Scientist: The target is Thioredoxin domain-containing protein.

Target sequence: MKKLIAIILAGALIWAGVNFYNTKKEEKERKAKQAELQEKEVLPQVGFKAPNITLKGLDGKLYSLNDAKGKPYVINFWASWCGPCEMEAPDLVRLYDKYKKDVEIFAVNATIGDPVQEASAFADRHGFKFPVLLDMDGVAGLDYKVFSLPTTFFVNKDGIIVDQARGVLPPDQLEEKFKKIIEN

Starting minibinder sequence: QDIANDPEFRALLVDLYRMFMRNRASAEEFAAYINENFTPEQKEAFLRLYGEMLYERSRGPAFFEELRRLIQ

Backbone model:
């Protein structure tokens, strides 16, 4: 009787010690990962922290990319006079409807070279349901080095750019990039 | 100090960006603005920071090669 109880108690202590060690190991690894992410440089390229954008939207509200914290997001640079942007817009709307619980979209209009009225008409025609941000002074486009339209950045939940597209993508390739930032 | 963050250089870059997005400026128009308004240090910084992207991604290699040739 007493020897069996001692064996059971010893096993419980070993199990508790292993569990405690594993918990402390996981916490240490989490803290090390957080420190690594804080050290990542801010650059508009894959593998780096996405530069923040703070702009007024078509709806008059102020939007910041940092407000999507904890959720992946897509940054789409476009203009109403951009033919390829016209071709991509239906796919962006469809994918937003499909993934909006998991992904935000920020549609940054090149307002420095696109009249707001034309940008608004474009958004209405395509039924944009995501925020449309107005880059009236070109600072966001310049900071992201956007010299062709459309240009799209795919940002994961940690704020890291994991993919980029210059030009229009086939719908299936665009969707694969949405899935990538949900899983990464 | 890093020239990429210099306010005067940044203001010039915004002017170029406006020309690019609003007016669809040619390589000649870009180069004329750069040659008239940029210092030699600013010209070198512009080509270093934006040259690869302009070469590969915007209006193709012909635009960038012509622009580089026209910048004094």
């Amino acid at each position: 009787m007493k020897k069996l109880i001692a064996i059971i108690l010893a096993g419980a202590l070993i199990w508790a010690g292993v569990n405690f060690y594993n918990t402390k190991k996981e916490e240490k690894e989490r803290k090390a990962k957080q420190a690594e992410l804080q050290e990542k440089e801010v650059l508009p390229q894959v593998g780096f922290k996405a530069p923040n954008i703070t702009l007024k939207g078509l709806d008059g509200k102020l939007y910041s990319l940092n407000d999507a914290k904890g959720k992946p997001y897509v940054i789409n640079f476009w203009a109403s006079w951009c033919g390829p942007c016209e071709m991509e817009a239906p796919d962006l709307v469809r994918l937003y409807d499909k993934y909006k619980k998991d992904v935000e979209i920020f549609a940054v209009n090149a307002t420095i070279g696109d009249p707001v009225q034309e940008a608004s008409a474009f958004a209405d025609r395509h039924g944009f349901k995501f925020p449309v941000l107005l880059d009236m002074d070109g600072v966001a486009g310049l900071d992201y080095k956007v010299f062709s339209l459309p240009t799209t950045f795919f940002v994961n939940k940690d704020g890291i750019i994991v993919d980029q597209a210059r030009g229009v993508l086939p719908p299936d390739q665009l969707e694969e990039k949405f899935k990538k930032i949900i899983e990464n | 100090q890093d020239i990429a963050n210099d306010p005067e250089f940044r203001a010039l870059l915004v002017d170029l960006y406006r020309m690019f997005m609003r007016n669809r400026a040619s390589a000649e128009e870009f180069a004329a603005y750069i040659n008239e308004n940029f210092t030699p240090e600013q010209k070198e910084a512009f080509l270093r920071l934006y040259g690869e992207m302009l070469y590969e991604r915007s209006r193709g290699p012909a635009f960038f090669e012509e622009l580089r040739r026209l910048i004094q």

Colleague: All structures and binding outcomes here are computed predictions, untested by experiment.

Scientist: What does R10H+L49D do to the binder in the first round?

Colleague: It is predicted to be tolerated, without benefit, so the starting sequence remains the working design. R10 forms a salt bridge with target D143, whereas H10 hydrogen-bonds to it and rests against target L142. D49 loses the backbone hydrogen bond that L49 makes to target K145. The gains and losses may offset each other.

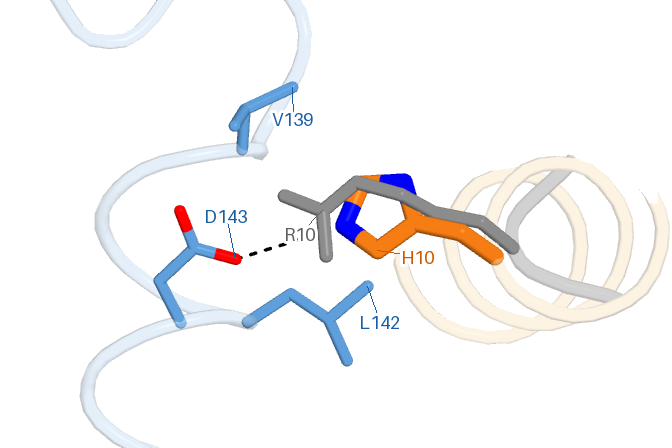
R10H is shown near target V139, L142 and D143, with the old side chain gray, the new one orange and target residues blue. These views use one predicted model apiece and draw its polar contacts as dashes; the description keeps to bonds found in a majority of the models.

Scientist: What about L13M+V14L, in helix 1?

Colleague: That pair is expected to enhance affinity and enters the working design. Position 13 contacts target L142 either way. V14 only grazes the target, but the longer L14 reaches its G138, V139 and L142, and binder Y17 gains contact with target V146. Fuller coverage of this nonpolar patch is a plausible reason, though the round doesn't separate the two mutations.

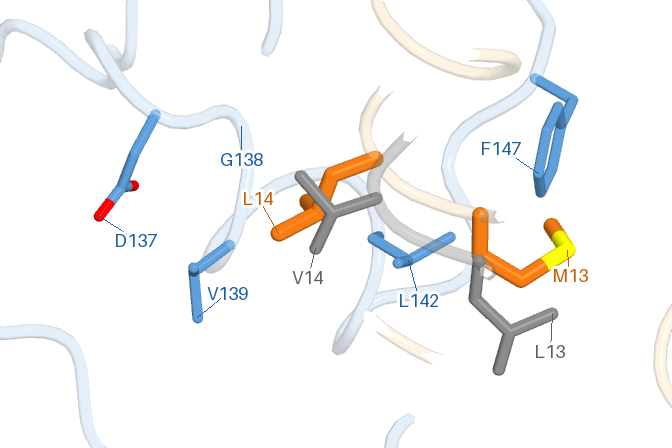
L13M+V14L is shown with target G138, V139 and L142.

Scientist: How does R10N+F20W compare with that?

Colleague: Predicted affinity is essentially unchanged, and neither mutation is kept. N10 gives up the salt bridge to target D143. W20 lies against target F147, as F20 does, and adds a hydrogen bond to its backbone, which a phenylalanine side chain cannot offer. Either that bond compensates for the lost bridge, or neither matters much.

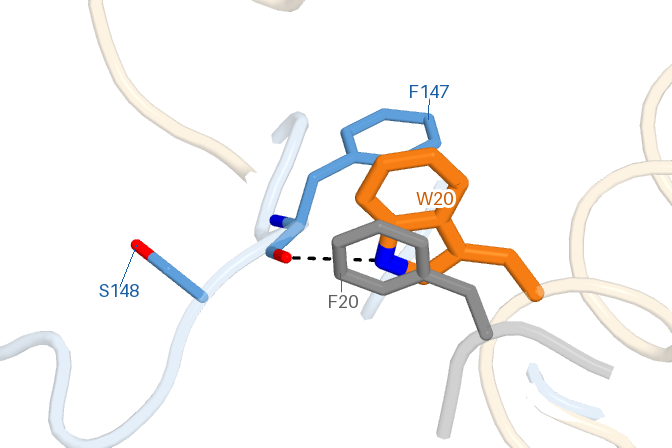
F20W appears beside target F147 and S148.

Scientist: And M13A+Y17T?

Colleague: This is predicted to be damaging, so M13 and Y17 stay. The tyrosine spans target I112, G138, G141, L142, V146 and F147, and hydrogen-bonds to the V146 backbone. The much smaller threonine hardly reaches that surface. Elsewhere, binder F20 and M21 gain contacts while R57 leaves target R166. Since A13 still touches target L142, I suspect the missing ring is the greater cost.

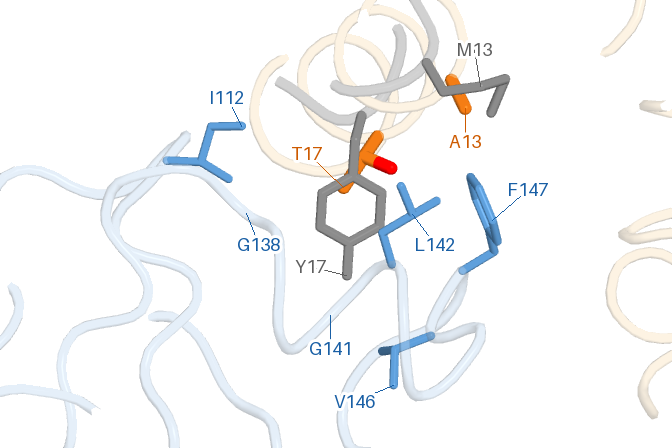
M13A+Y17T is drawn with target I112, G138, G141, L142, V146 and F147.

Scientist: What happens with Y17R+M21F?

Colleague: The pair is predicted to be tolerated, leaving the working design as it is. R17 is long enough to lie along target G138, G141 and L142, and it hydrogen-bonds to the backbones of target G138 and V146. F21 loses methionine's contacts with target A110 and I112, keeps F147 and L149, and trades a backbone hydrogen bond to W81 for packing. Binder E56 also gains a salt bridge to target R166, so several changes may be balancing out.

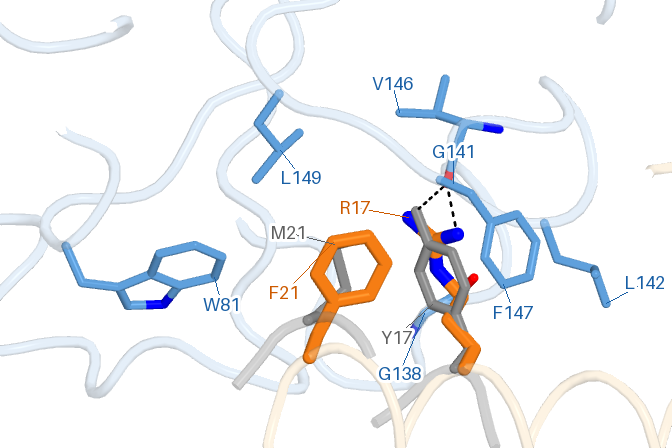
Y17R+M21F is shown among target W81, G138, L142, V146, F147 and L149.

Scientist: How about R18L+R22K?

Colleague: It is expected to reduce affinity, and both arginines are retained. The mutated positions don't explain why: 18 still contacts target I112, and 22 still contacts target G113. However, binder Y17 loses its packing with target L142 and V146, and binder M21 loses target I112. The arginines may help seat helix 1 so that their neighbors fit.

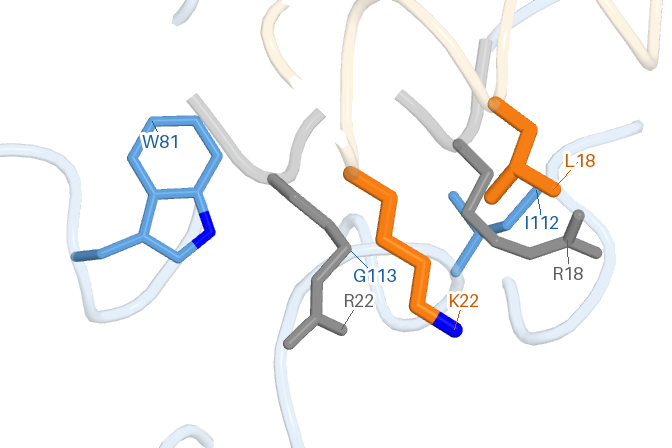
R18L+R22K appears with target W81, I112 and G113.

Scientist: What if the combination is R18L+R57W?

Colleague: The prediction is again damaging, so it is set aside. W57 exchanges the arginine's contact with target R166 for packing against target F147 and S148, plus a hydrogen bond to the F147 backbone. But L18 only skims target I112, and binder Y17 again loses target L142. Both rounds share R18L, which makes it the suspect, although it never appears alone.

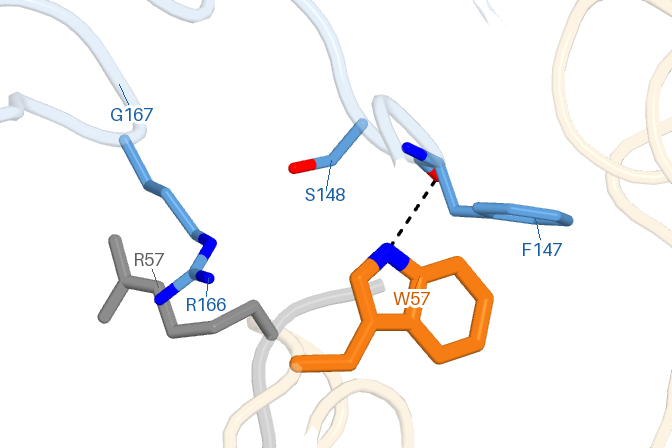
R57W is shown near target F147, S148 and R166.

Scientist: What does M53P+E56H do in helix 3?

Colleague: It is predicted to be advantageous, and both mutations are carried forward. M53 contacts target F147 and R166, while P53 sits against target K145 and F147. H56 rests on target R166, where E56 has no lasting contact. Binder E52 now forms a salt bridge with that arginine, and binder R57 moves away from it. Replacing a like-charge encounter with an attractive one may outweigh proline's usual cost in a helix and binder L14's lost contact with target G138.

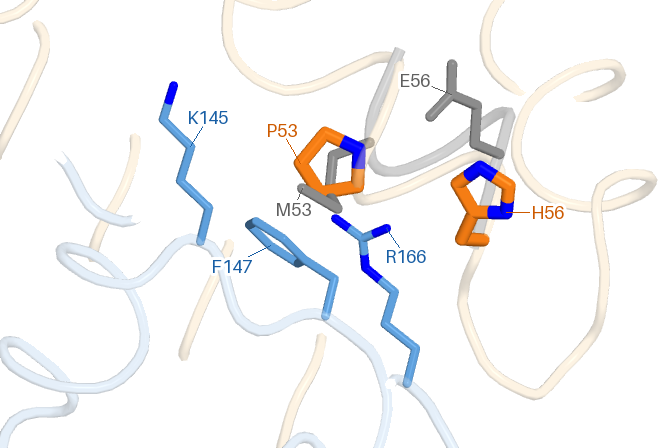
M53P+E56H is drawn beside target K145, F147 and R166.

Scientist: And L14V+H56E, restoring two starting residues?

Colleague: Expected affinity falls, so L14 and H56 remain. Valine loses leucine's close fit against target V139 and L142. E56 scarcely meets target R166, and binder E52's salt bridge to it disappears. This agrees with the rounds that introduce L14 and H56, without showing which contributes more.

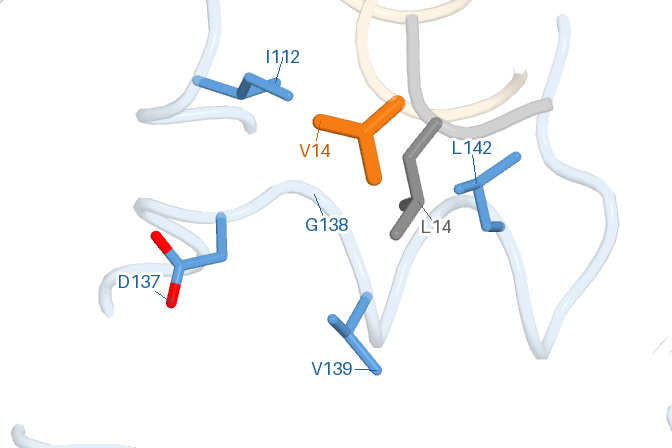
L14V appears with target D137, G138, V139 and L142.

Scientist: How does Y17R+L54I fare?

Colleague: It is predicted to be damaging and isn't adopted. R17 again hydrogen-bonds to the backbones of target G138 and V146, but lacks tyrosine's packing against target I112 and V146. I54 only brushes target F147, which L54 contacts well. Since R17 is tolerated alongside F21 in an earlier background, its effect may depend on its neighbors, or I54 may carry the cost here.

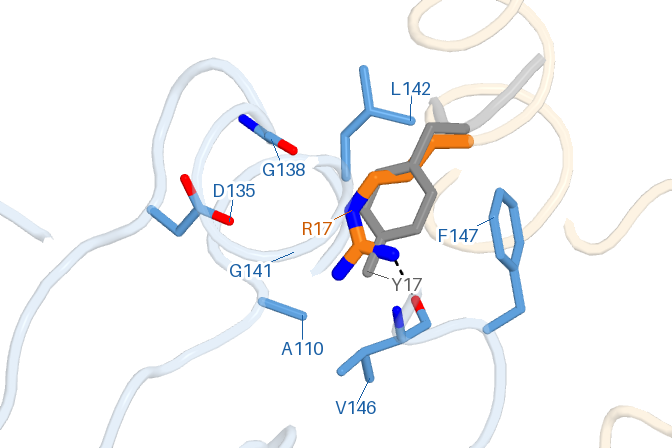
Y17R is shown with target G138, G141, L142, V146 and F147.

Scientist: What comes of P53W+H56D?

Colleague: Those mutations are expected to reduce affinity, so the working design keeps P53 and H56. W53 preserves the contacts with target K145 and F147 and adds target Q45. D56 forms a salt bridge with target R166, while binder E52 loses its own. The bridge thus only changes partners, and the contacts don't clearly explain the decline.

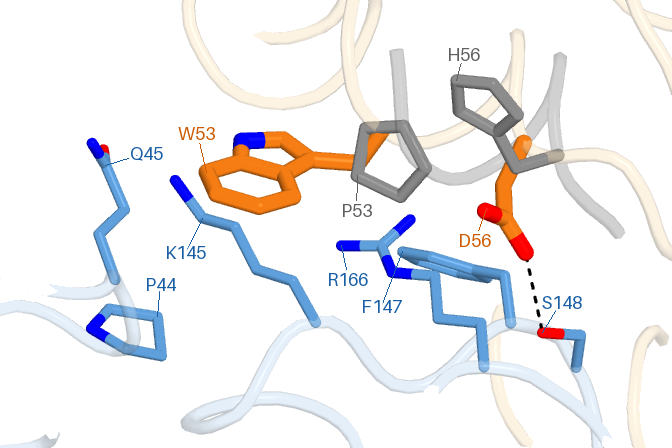
P53W+H56D is drawn with target Q45, K145, F147 and R166.

Scientist: What about M13L+E52N?

Colleague: The predicted effect is damaging, and both are dropped. L13 still touches target L142, but neutral N52 cannot keep the salt bridge to target R166. The binder also shifts: its M21 gains contacts, while P53 and L54 come off target F147 and Y17 loses packing with target V146. The bridge may help hold helix 3 in place, though position 13 could contribute too.

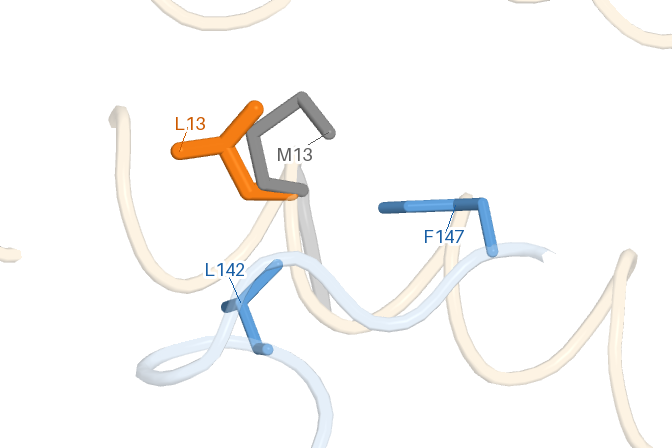
M13L appears next to target L142 and F147.

Scientist: And E52R+L54F?

Colleague: Reduced affinity is expected here too, so nothing changes in the working design. R52 has the same charge as target R166, and the salt bridge is gone. F54, despite its size, fails to maintain leucine's contact with target F147, and binder P53 loses that contact as well. The ring may fit poorly, but its effect can't be separated from the charge reversal.

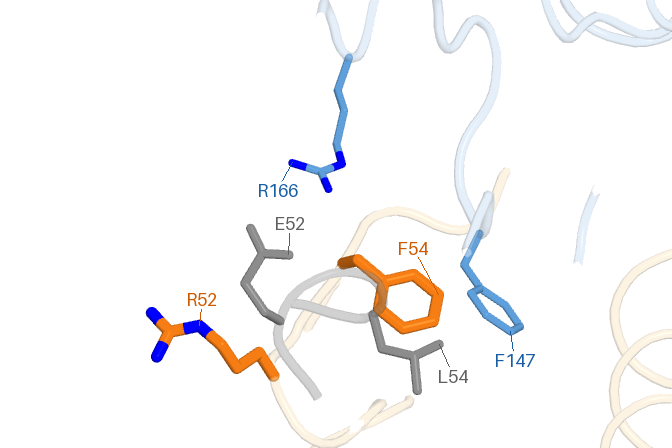
E52R+L54F is shown with target F147 and R166.

Scientist: What is the result of Y17F+M21F?

Colleague: It is predicted to be tolerated, with no gain to carry forward. F17 keeps all of tyrosine's packing but lacks the hydroxyl that bonds to the backbone of target V146. F21 trades target I112 for W81, V146, F147 and L149, while binder P53 loses target F147. The ring at 17 seems more important than its hydroxyl, unless F21 is masking a loss.

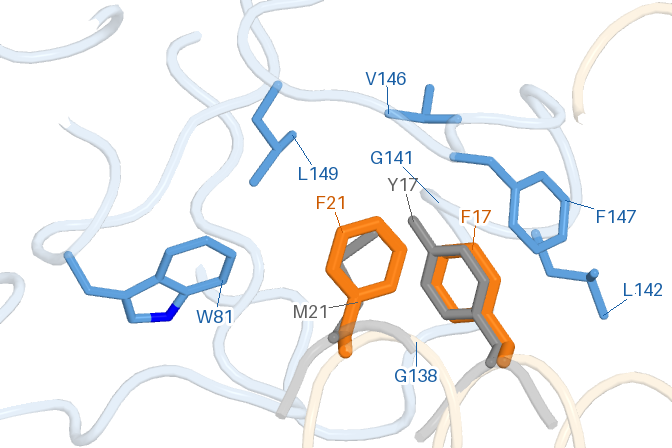
Y17F+M21F is drawn among target W81, G138, L142, V146, F147 and L149.

Scientist: How does L54I+R57S turn out?

Colleague: It is expected to enhance affinity greatly, and becomes part of the working design. I54 contacts target F147, as L54 does. In the following loop, R57 only grazes that residue, whereas S57 settles against it, and binder S58 gains a backbone-to-backbone hydrogen bond with it. A small side chain at 57 probably lets the loop come close enough for the main chains to pair.

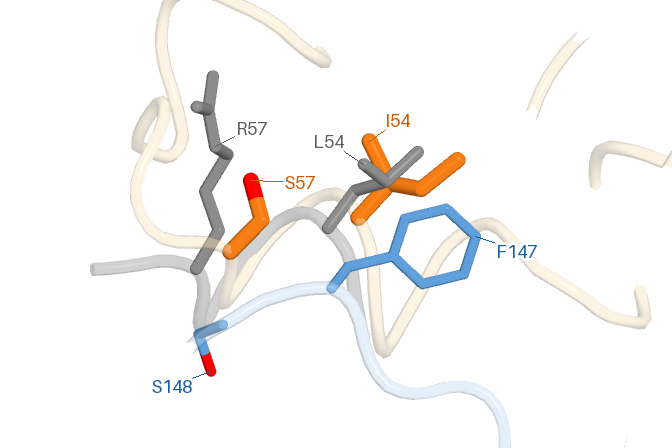
L54I+R57S appears beside target F147 and S148.

Scientist: What does E52D+S58K do?

Colleague: That is predicted to be severely damaging, so E52 and S58 stay. D52 keeps the negative charge but loses the bridge to target R166, perhaps because it is shorter. K58 loses the backbone bond to target F147. Binder P53 and S57 also leave F147, and P53 leaves target K145. Losing both polar links together may loosen this whole stretch.

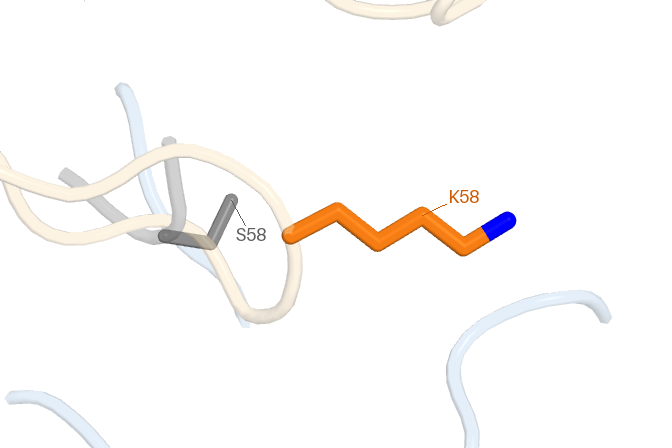
S58K is shown with the old binder laid onto the new pose and no target residue near enough to draw.

Scientist: And S26T+I54L?

Colleague: Little change in affinity is expected, so the working design stands. Position 26 has no persistent target contact with either residue. L54 meets target F147 just as I54 does, and added contacts from binder H56 and S58 bring no evident benefit. This suggests that R57S accounts for more of the earlier large gain than L54I.

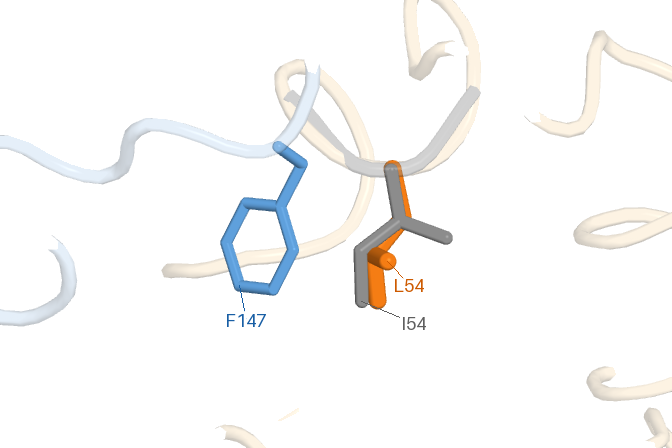
I54L is drawn next to target F147.

Scientist: Which design is best overall?

Colleague: The one carrying L13M+V14L+M53P+L54I+E56H+R57S. It has a confidently modelled interface and is predicted to bind far better than the start.

Its sequence is: QDIANDPEFRALMLDLYRMFMRNRASAEEFAAYINENFTPEQKEAFLRLYGEPIYHSSRGPAFFEELRRLIQ

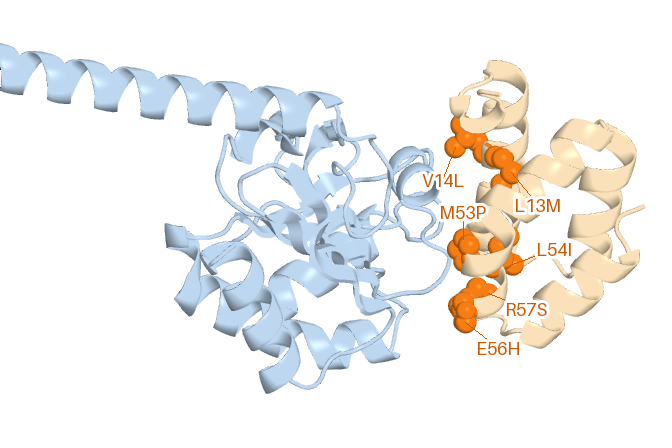
The whole final complex is shown with the target pale blue, the binder pale orange and side chains that differ from the start as orange spheres.

Scientist: So what does this target want from a binder?

Colleague: The predictions favor nonpolar coverage of target L142 and F147, supported by polar links, though paired mutations make individual roles inferences. In binder helix 1, that means M13, L14 and a large residue at 17, most consistently an aromatic one. F20 covers target F147, while R18, M21 and R22 engage target I112. Binder positions 10, 20 and 21 accept some substitution.

In helix 3 and the following loop, they favor E52 reaching target R166, P53 together with H56, and Y50 and either leucine or isoleucine at 54 against target F147. Serines at 57 and 58 suit the backbone pairing with that same residue. They disfavor combinations that put a small residue at 17, leucine at 18, large aromatics at 53 or 54, or lysine at 58, as well as those that shorten, neutralize or reverse the acidic side chain at 52.